Substitutions in a minibinder against bacterial aspartate 1-decarboxylase

The starting design is a 72-residue helical minibinder that rests its first and third helices on the strands of its target, bacterial aspartate 1-decarboxylase.

Target sequence: MMEIMLKAKIHMATVTEKEIEYEGSIGIDEELLELSGIKINEMVLISDVNNGNRFITYVIPEPRGSRKISLNGAAARLVEKGDKIIIMAFGLYSKDEYKSPKILIMNSDNTVKEIR

Starting design: SEEEEEKEETKEPIKKFAKMIFRILAQESKEEAQNAKENLEEDLEAAKDIEEAKLVFEAFKEAIAEVAAELQ

From binder helix 1, P13, I14, F17, I21 and I24 cover a largely hydrophobic surface that includes target I4, L92, F90, M43 and I56. Helix 3 lies alongside, with binder I50 and K54 at target M2, F57 at target I4, G91 and L92, and K61, I64, A65, A68 and A69 across target M43, I56 and Y58. Binder K61 also hydrogen bonds to the backbone of target F90, K54 forms a salt bridge with target E97, and the terminal Q72 meets target A74.

All structures here are predicted, and every outcome rests on a computed assessment of the interface, with nothing measured. Each variant is made from the best design so far and replaces it only by ranking better. Residues belong to the binder unless marked as the target's.

1. What happens when the starting design takes A47G and K61T? Result: The variant ranks far worse. It has no reliable predicted pose, so its contacts are unknown. Threonine is probably too short to reproduce lysine's contact with target M43 and hydrogen bond to target F90. Glycine may also loosen the loop at 47, which had no consistent target contact.

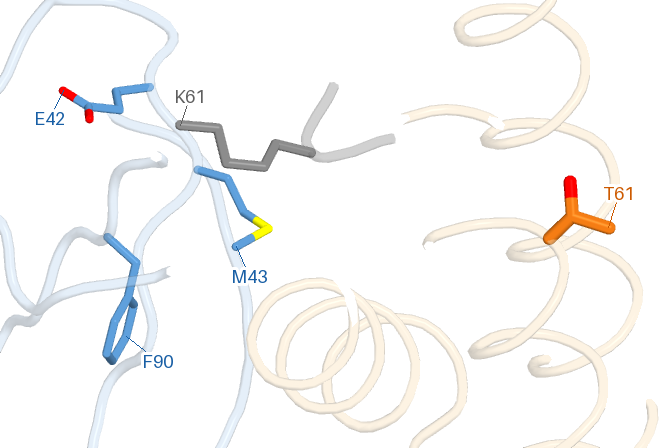
K61T near target E42, M43 and F90, with the variant laid onto the earlier pose, the old side chain gray, the new one orange and target residues blue. Only one of the repeated predictions is pictured each time, with dashes for its possible hydrogen bonds; the discussion ignores those that don't recur across predictions.

2. How do Q27W and A65N fare together? Result: They rank worse, and the binder cannot be placed with confidence. Q27 only grazed target R54, while A65 sat against target M43 and Y58. A larger, polar asparagine may fit poorly there, though the bulky tryptophan could also be responsible.

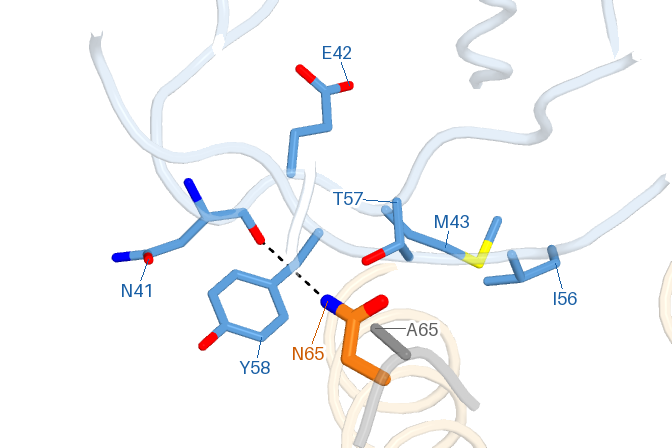
A65N with target N41, M43, I56 and Y58.

3. What is the effect of P13V with F22L? Result: This variant ranks far better, and both substitutions are carried forward. P13 touched target M2 and E3, whereas V13 touches target E3 and I4. Valine plausibly adds hydrophobic packing, and it restores a backbone NH that proline denies the helix. Position 22 has no regular target contact in either form, but leucine could help the fold, so the credit stays shared.

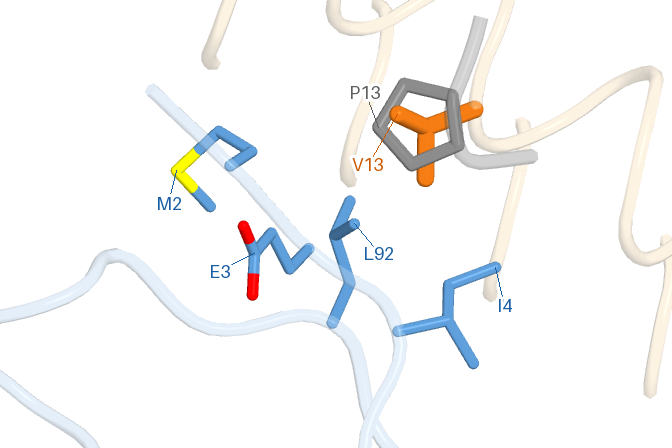
P13V with target M2, E3, I4 and L92.

4. Where do F57M and A69R leave the design? Result: It ranks worse. R69 retains alanine's contacts with target E23 and Y58, adding a salt bridge to that glutamate and a backbone hydrogen bond to target G24. However, M57 keeps only target I4, losing target G91 and L92, and A65 leaves target M43. The new polar bonds apparently cannot repay the lost packing.

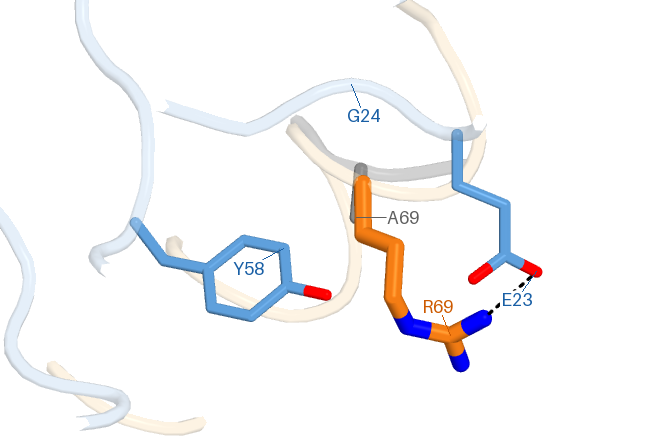
A69R with target E23, G24 and Y58.

5. How does a variant with I24D and A53F compare? Result: It ranks far worse. I24 lay across target R54, F55 and I56, but D24 holds none of them, and F53 merely brushes target M2 and L92. K54 also loses target L92, and I64 loses target I56. A short, charged side chain seems a poor replacement for isoleucine on this strand, although the pair is not tested separately.

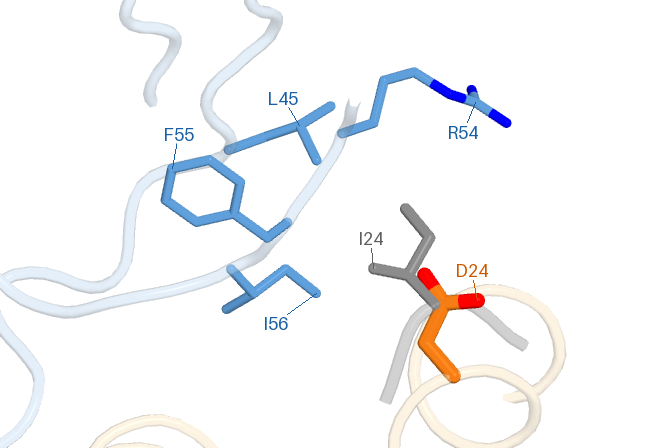
I24D with target L45, R54, F55 and I56.

6. What follows from A65D and A69Y? Result: The pair ranks worse. D65 touches target Y58 as well as M43, and Y69 has the same partners as alanine, target E23 and Y58. Lost contacts therefore do not explain the drop. Placing a carboxylate against nonpolar side chains may be costly, or the larger residues may crowd the helix.

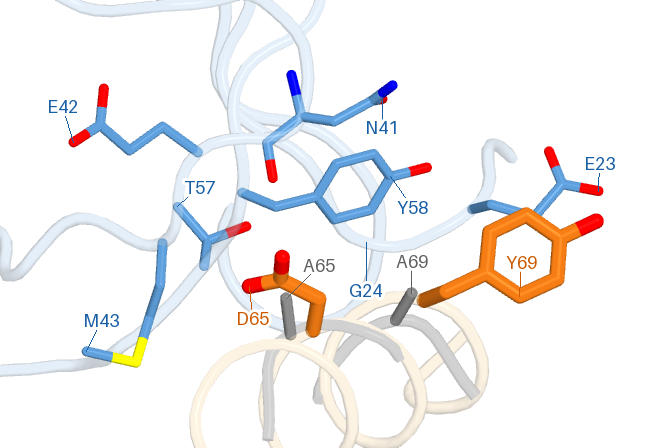
A65D and A69Y with target E23, G24, M43 and Y58.

7. What do I21T and I24D do in combination? Result: The variant ranks far worse. T21 keeps target I56 but loses target M43, and D24 trades its packing for a salt bridge with target R54. A68 and Q72 pick up target I56 and F55, respectively, while F17, K54 and I64 lose target F90, L92 and I56. This suggests that a charge pair cannot replace hydrophobic coverage here.

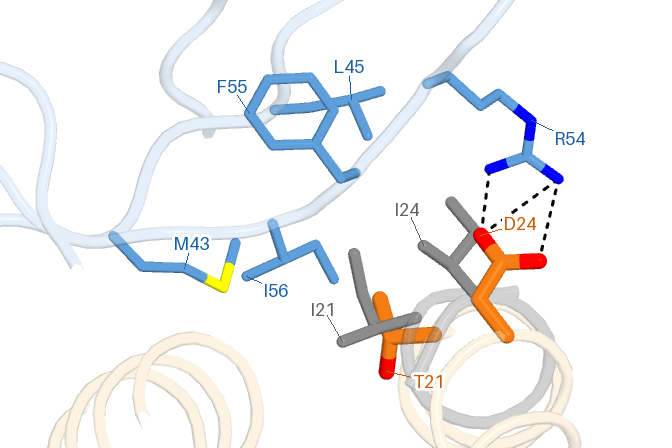
I24D and I21T with target M43, L45, R54, F55 and I56.

8. How does I21M fare alone? Result: It ranks better and joins the best design so far. M21 stays on target I56 but gives up target M43. F17 also loses that methionine, and I24 loses target R54. The gain belongs to this substitution, yet the contacts do not account for it. Perhaps a flexible, unbranched side chain suits the helix and settles more easily against target I56.

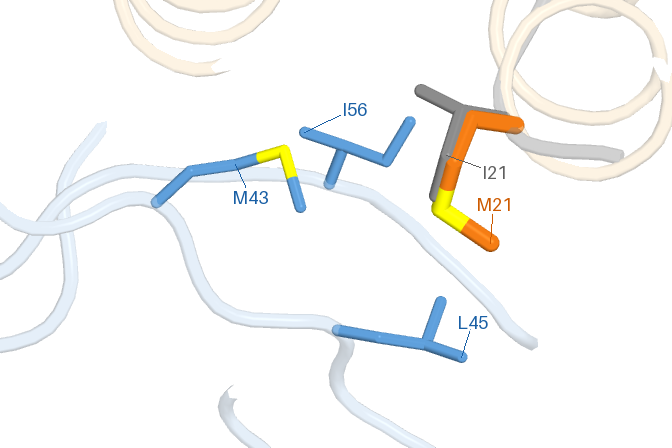
I21M with target M43, L45 and I56.

9. What comes of T10I with F57R? Result: The variant ranks far worse, with no trustworthy pose. Beforehand, T10 touched target M2 and F57 covered target I4, G91 and L92. Putting a charge on that hydrophobic patch is the likelier problem, though a contribution from I10 cannot be excluded.

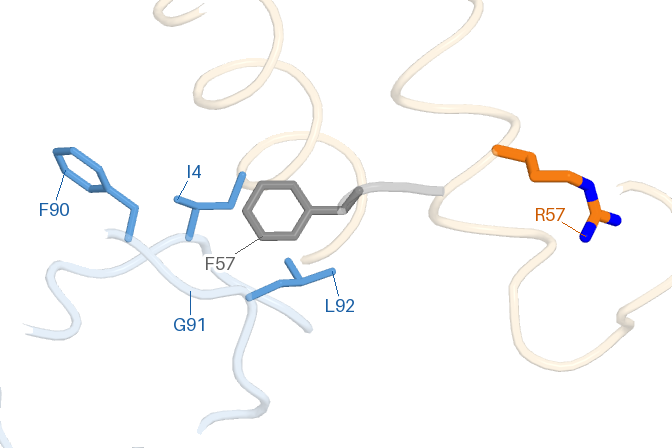
F57R with target I4, F90, G91 and L92, the variant laid onto the earlier pose.

10. How does the design respond to I14V and K61E? Result: It ranks far worse. The shorter V14 only skims target L92. E61 still meets target M43 but loses the hydrogen bond to target F90, as expected if the partner is a backbone carbonyl, to which a carboxylate cannot donate. M21 gains target L45, while I64 loses target I56. The missing hydrogen bond is a plausible cause, though not an isolated one.

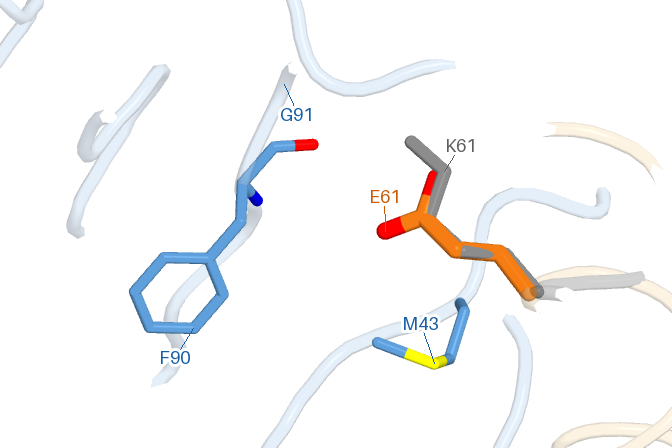
K61E with target M43, F90 and G91.

11. What changes with A36L and A53L? Result: The variant ranks better and becomes the best design so far. L36, in helix 2, stays clear of the target as alanine did. L53 gains only a faint contact with target L92, which K54 loses. These contacts explain little, so one or both leucines may instead improve packing within the binder.

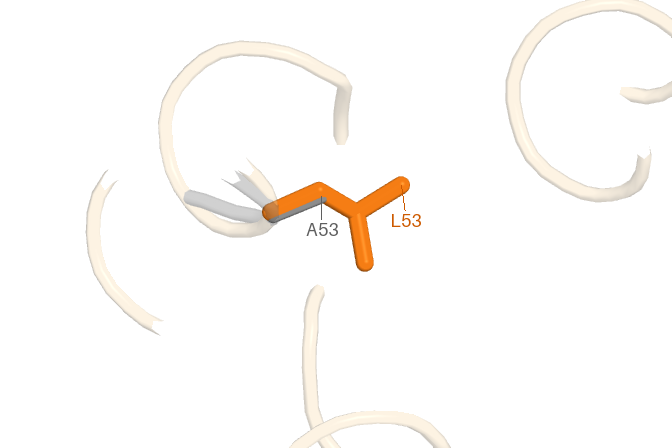
A53L, with no target residue close enough to be drawn.

12. Where does the combination of E28V and A65Y rank? Result: It ranks far worse. V28 loses glutamate's slight contact with target F55. Y65 extends from target M43 to N41 and Y58 and hydrogen bonds to the backbone of that asparagine, while Q72 gains a backbone hydrogen bond with target A74. The added contacts do not explain the decline, but every replacement of A65 has been larger and has come in a worse variant, suggesting limited room.

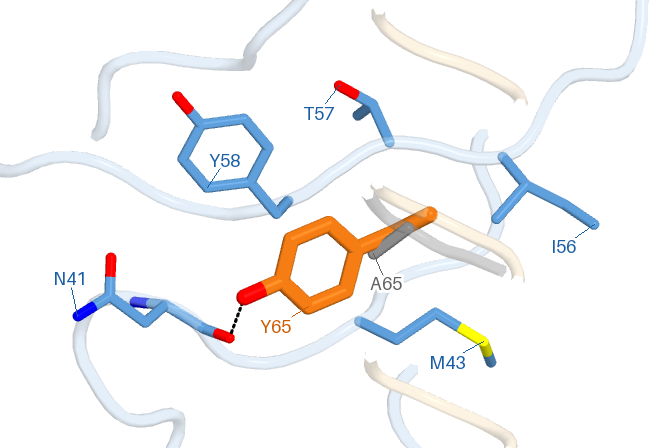
A65Y with target N41, M43, I56 and Y58.

13. What about M21V with K61S? Result: These rank far worse. V21 still meets target I56, and F17 regains target M43. S61, however, scarcely reaches that methionine and makes no hydrogen bond to target F90. Serine probably lacks the necessary length, although giving up M21 may add to the loss.

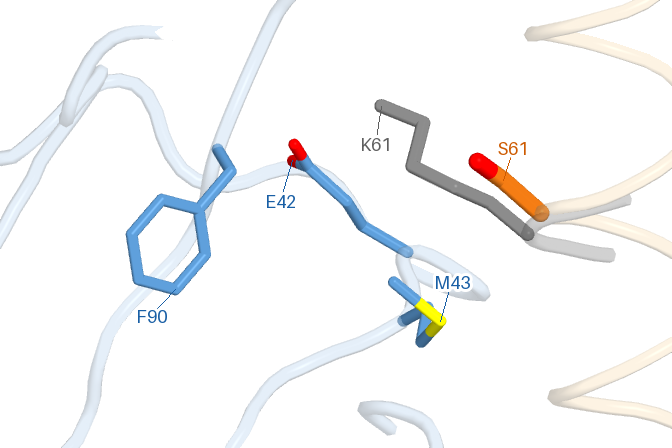
K61S with target E42, M43 and F90.

14. What is the outcome of I24V and F57G? Result: The design ranks far worse. V24 preserves all of isoleucine's current partners, target L45, F55 and I56, whereas G57 loses target I4, G91 and L92. The contacts point to removal of the aromatic ring as the main cause, and glycine may also weaken helix 3.

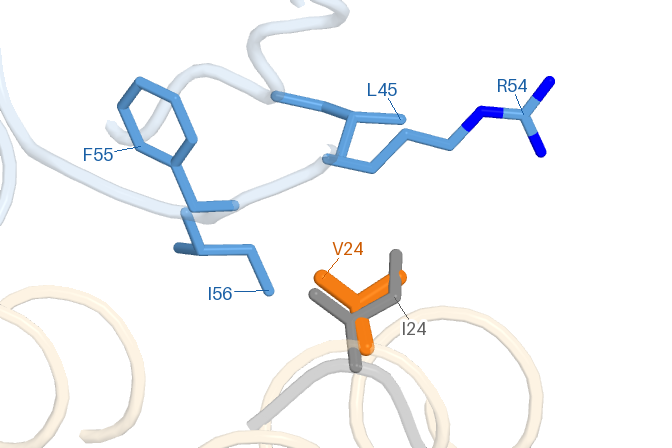
I24V with target L45, R54, F55 and I56.

15. What does I14E do by itself? Result: It ranks about the same and is not kept. Isoleucine's packing against target L92 gives way to light contacts with target I4 and L92. Tolerance of a charge suggests that position 14 lies at the rim of the interface. It also makes K61E the stronger suspect in variant 10.

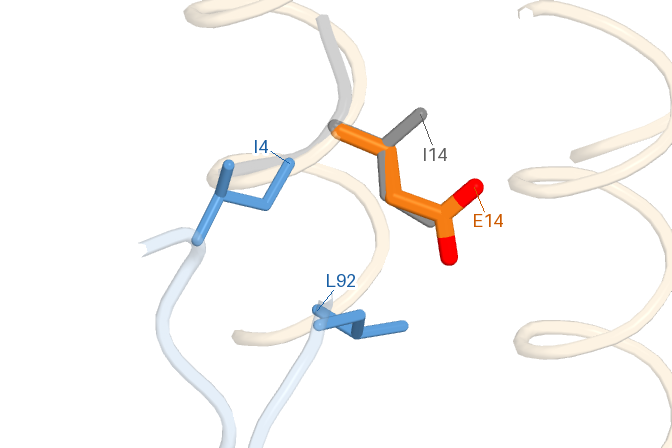
I14E with target I4 and L92.

16. How do K61Q and Q72N compare with the best design so far? Result: They rank worse. N72 keeps target A74, and Q61 keeps target M43, but the hydrogen bond to target F90 disappears. Although glutamine can donate hydrogen bonds, it may lack lysine's reach or the help of its positive charge.

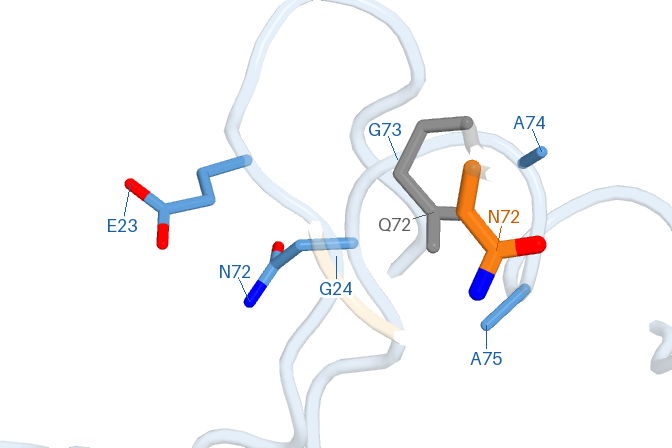
Binder Q72N with target G73, A74 and A75.

17. What happens with I24K and Q72V? Result: This variant ranks worse. K24 abandons target L45, F55 and I56 and only grazes target R54, which carries the same charge. V72 adds target L78 to its contact with target A74, and A69 gains target T57. These peripheral additions seem unable to offset the hydrophobic packing lost at 24.

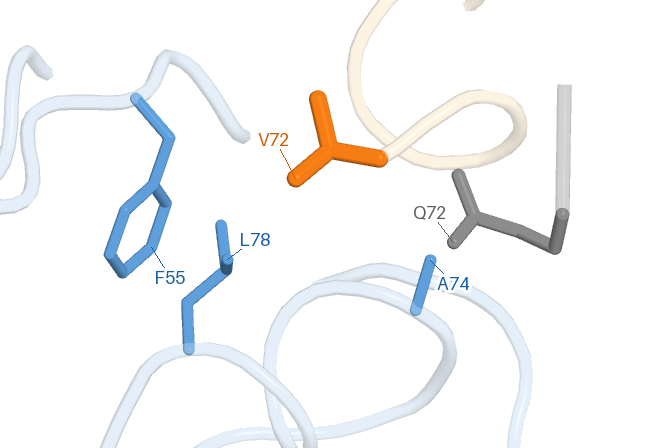
Q72V with target F55, A74 and L78, the old binder laid onto the new pose.

18. How do E28I and K54L fare? Result: The pair ranks worse. I28 loses the marginal contact with target F55, L54 switches from target M2 to L92, and Q72 gains a backbone hydrogen bond with target A74. The contacts offer no clear cause. Both substitutions replace charged residues with hydrophobic ones, which may be unhelpful at partly exposed positions.

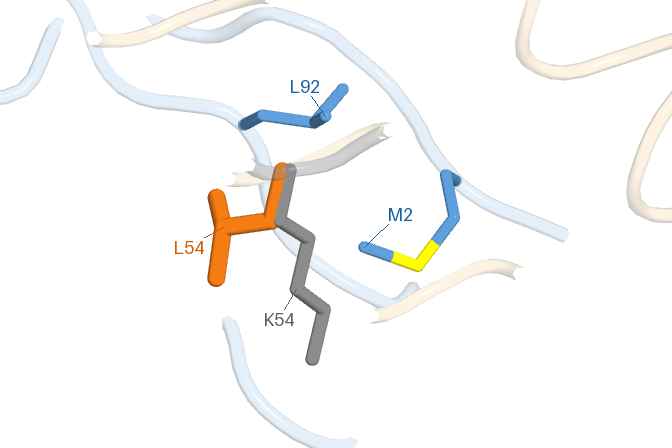
K54L with target M2 and L92.

The best design overall is variant 11, carrying P13V, I21M, F22L, A36L and A53L. It ranks far better than the start, and its interface is predicted with confidence.

Final design: SEEEEEKEETKEVIKKFAKMMLRILAQESKEEAQNLKENLEEDLEAAKDIEELKLVFEAFKEAIAEVAAELQ

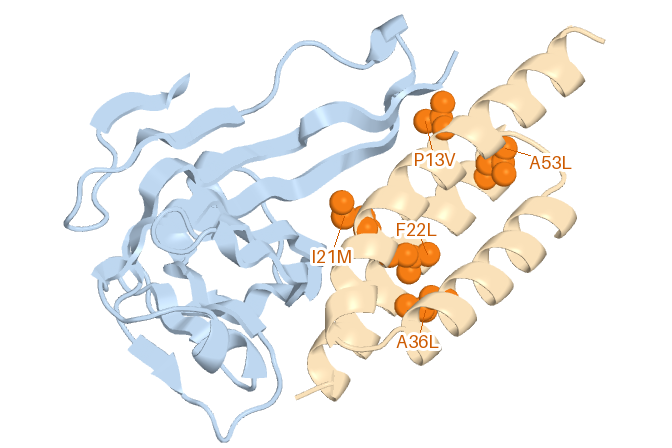
The final complex, with the target pale blue, the binder pale orange and side chains that differ from the start as orange spheres.

Against this target, the predictions favor continuous hydrophobic coverage of the strands. At one end, that means V13 against target E3 and I4, F17 against target I4 and F90, and an aromatic F57 over target I4, G91 and L92. Further along, M21, I24 and I64 gather around target I56. Methionine outranks isoleucine at 21, and position 24 appears to need a nonpolar side chain for target L45 and F55.

The polar contact most consistently favored comes from lysine at 61, which lies along target M43 and reaches the backbone of target F90. Small alanines at 65 and 69 appear to suit the surface around target M43 and Y58. Position 14 tolerates glutamate, and the leucines at 22, 36 and 53 may help through the fold.

Since most substitutions come in pairs, these preferences are largely inferred. The predictions argue against charge at 24 or 57, removing the ring at 57, replacing K61, enlarging A65, and trading hydrophobic packing for extra salt bridges or contacts at the edge.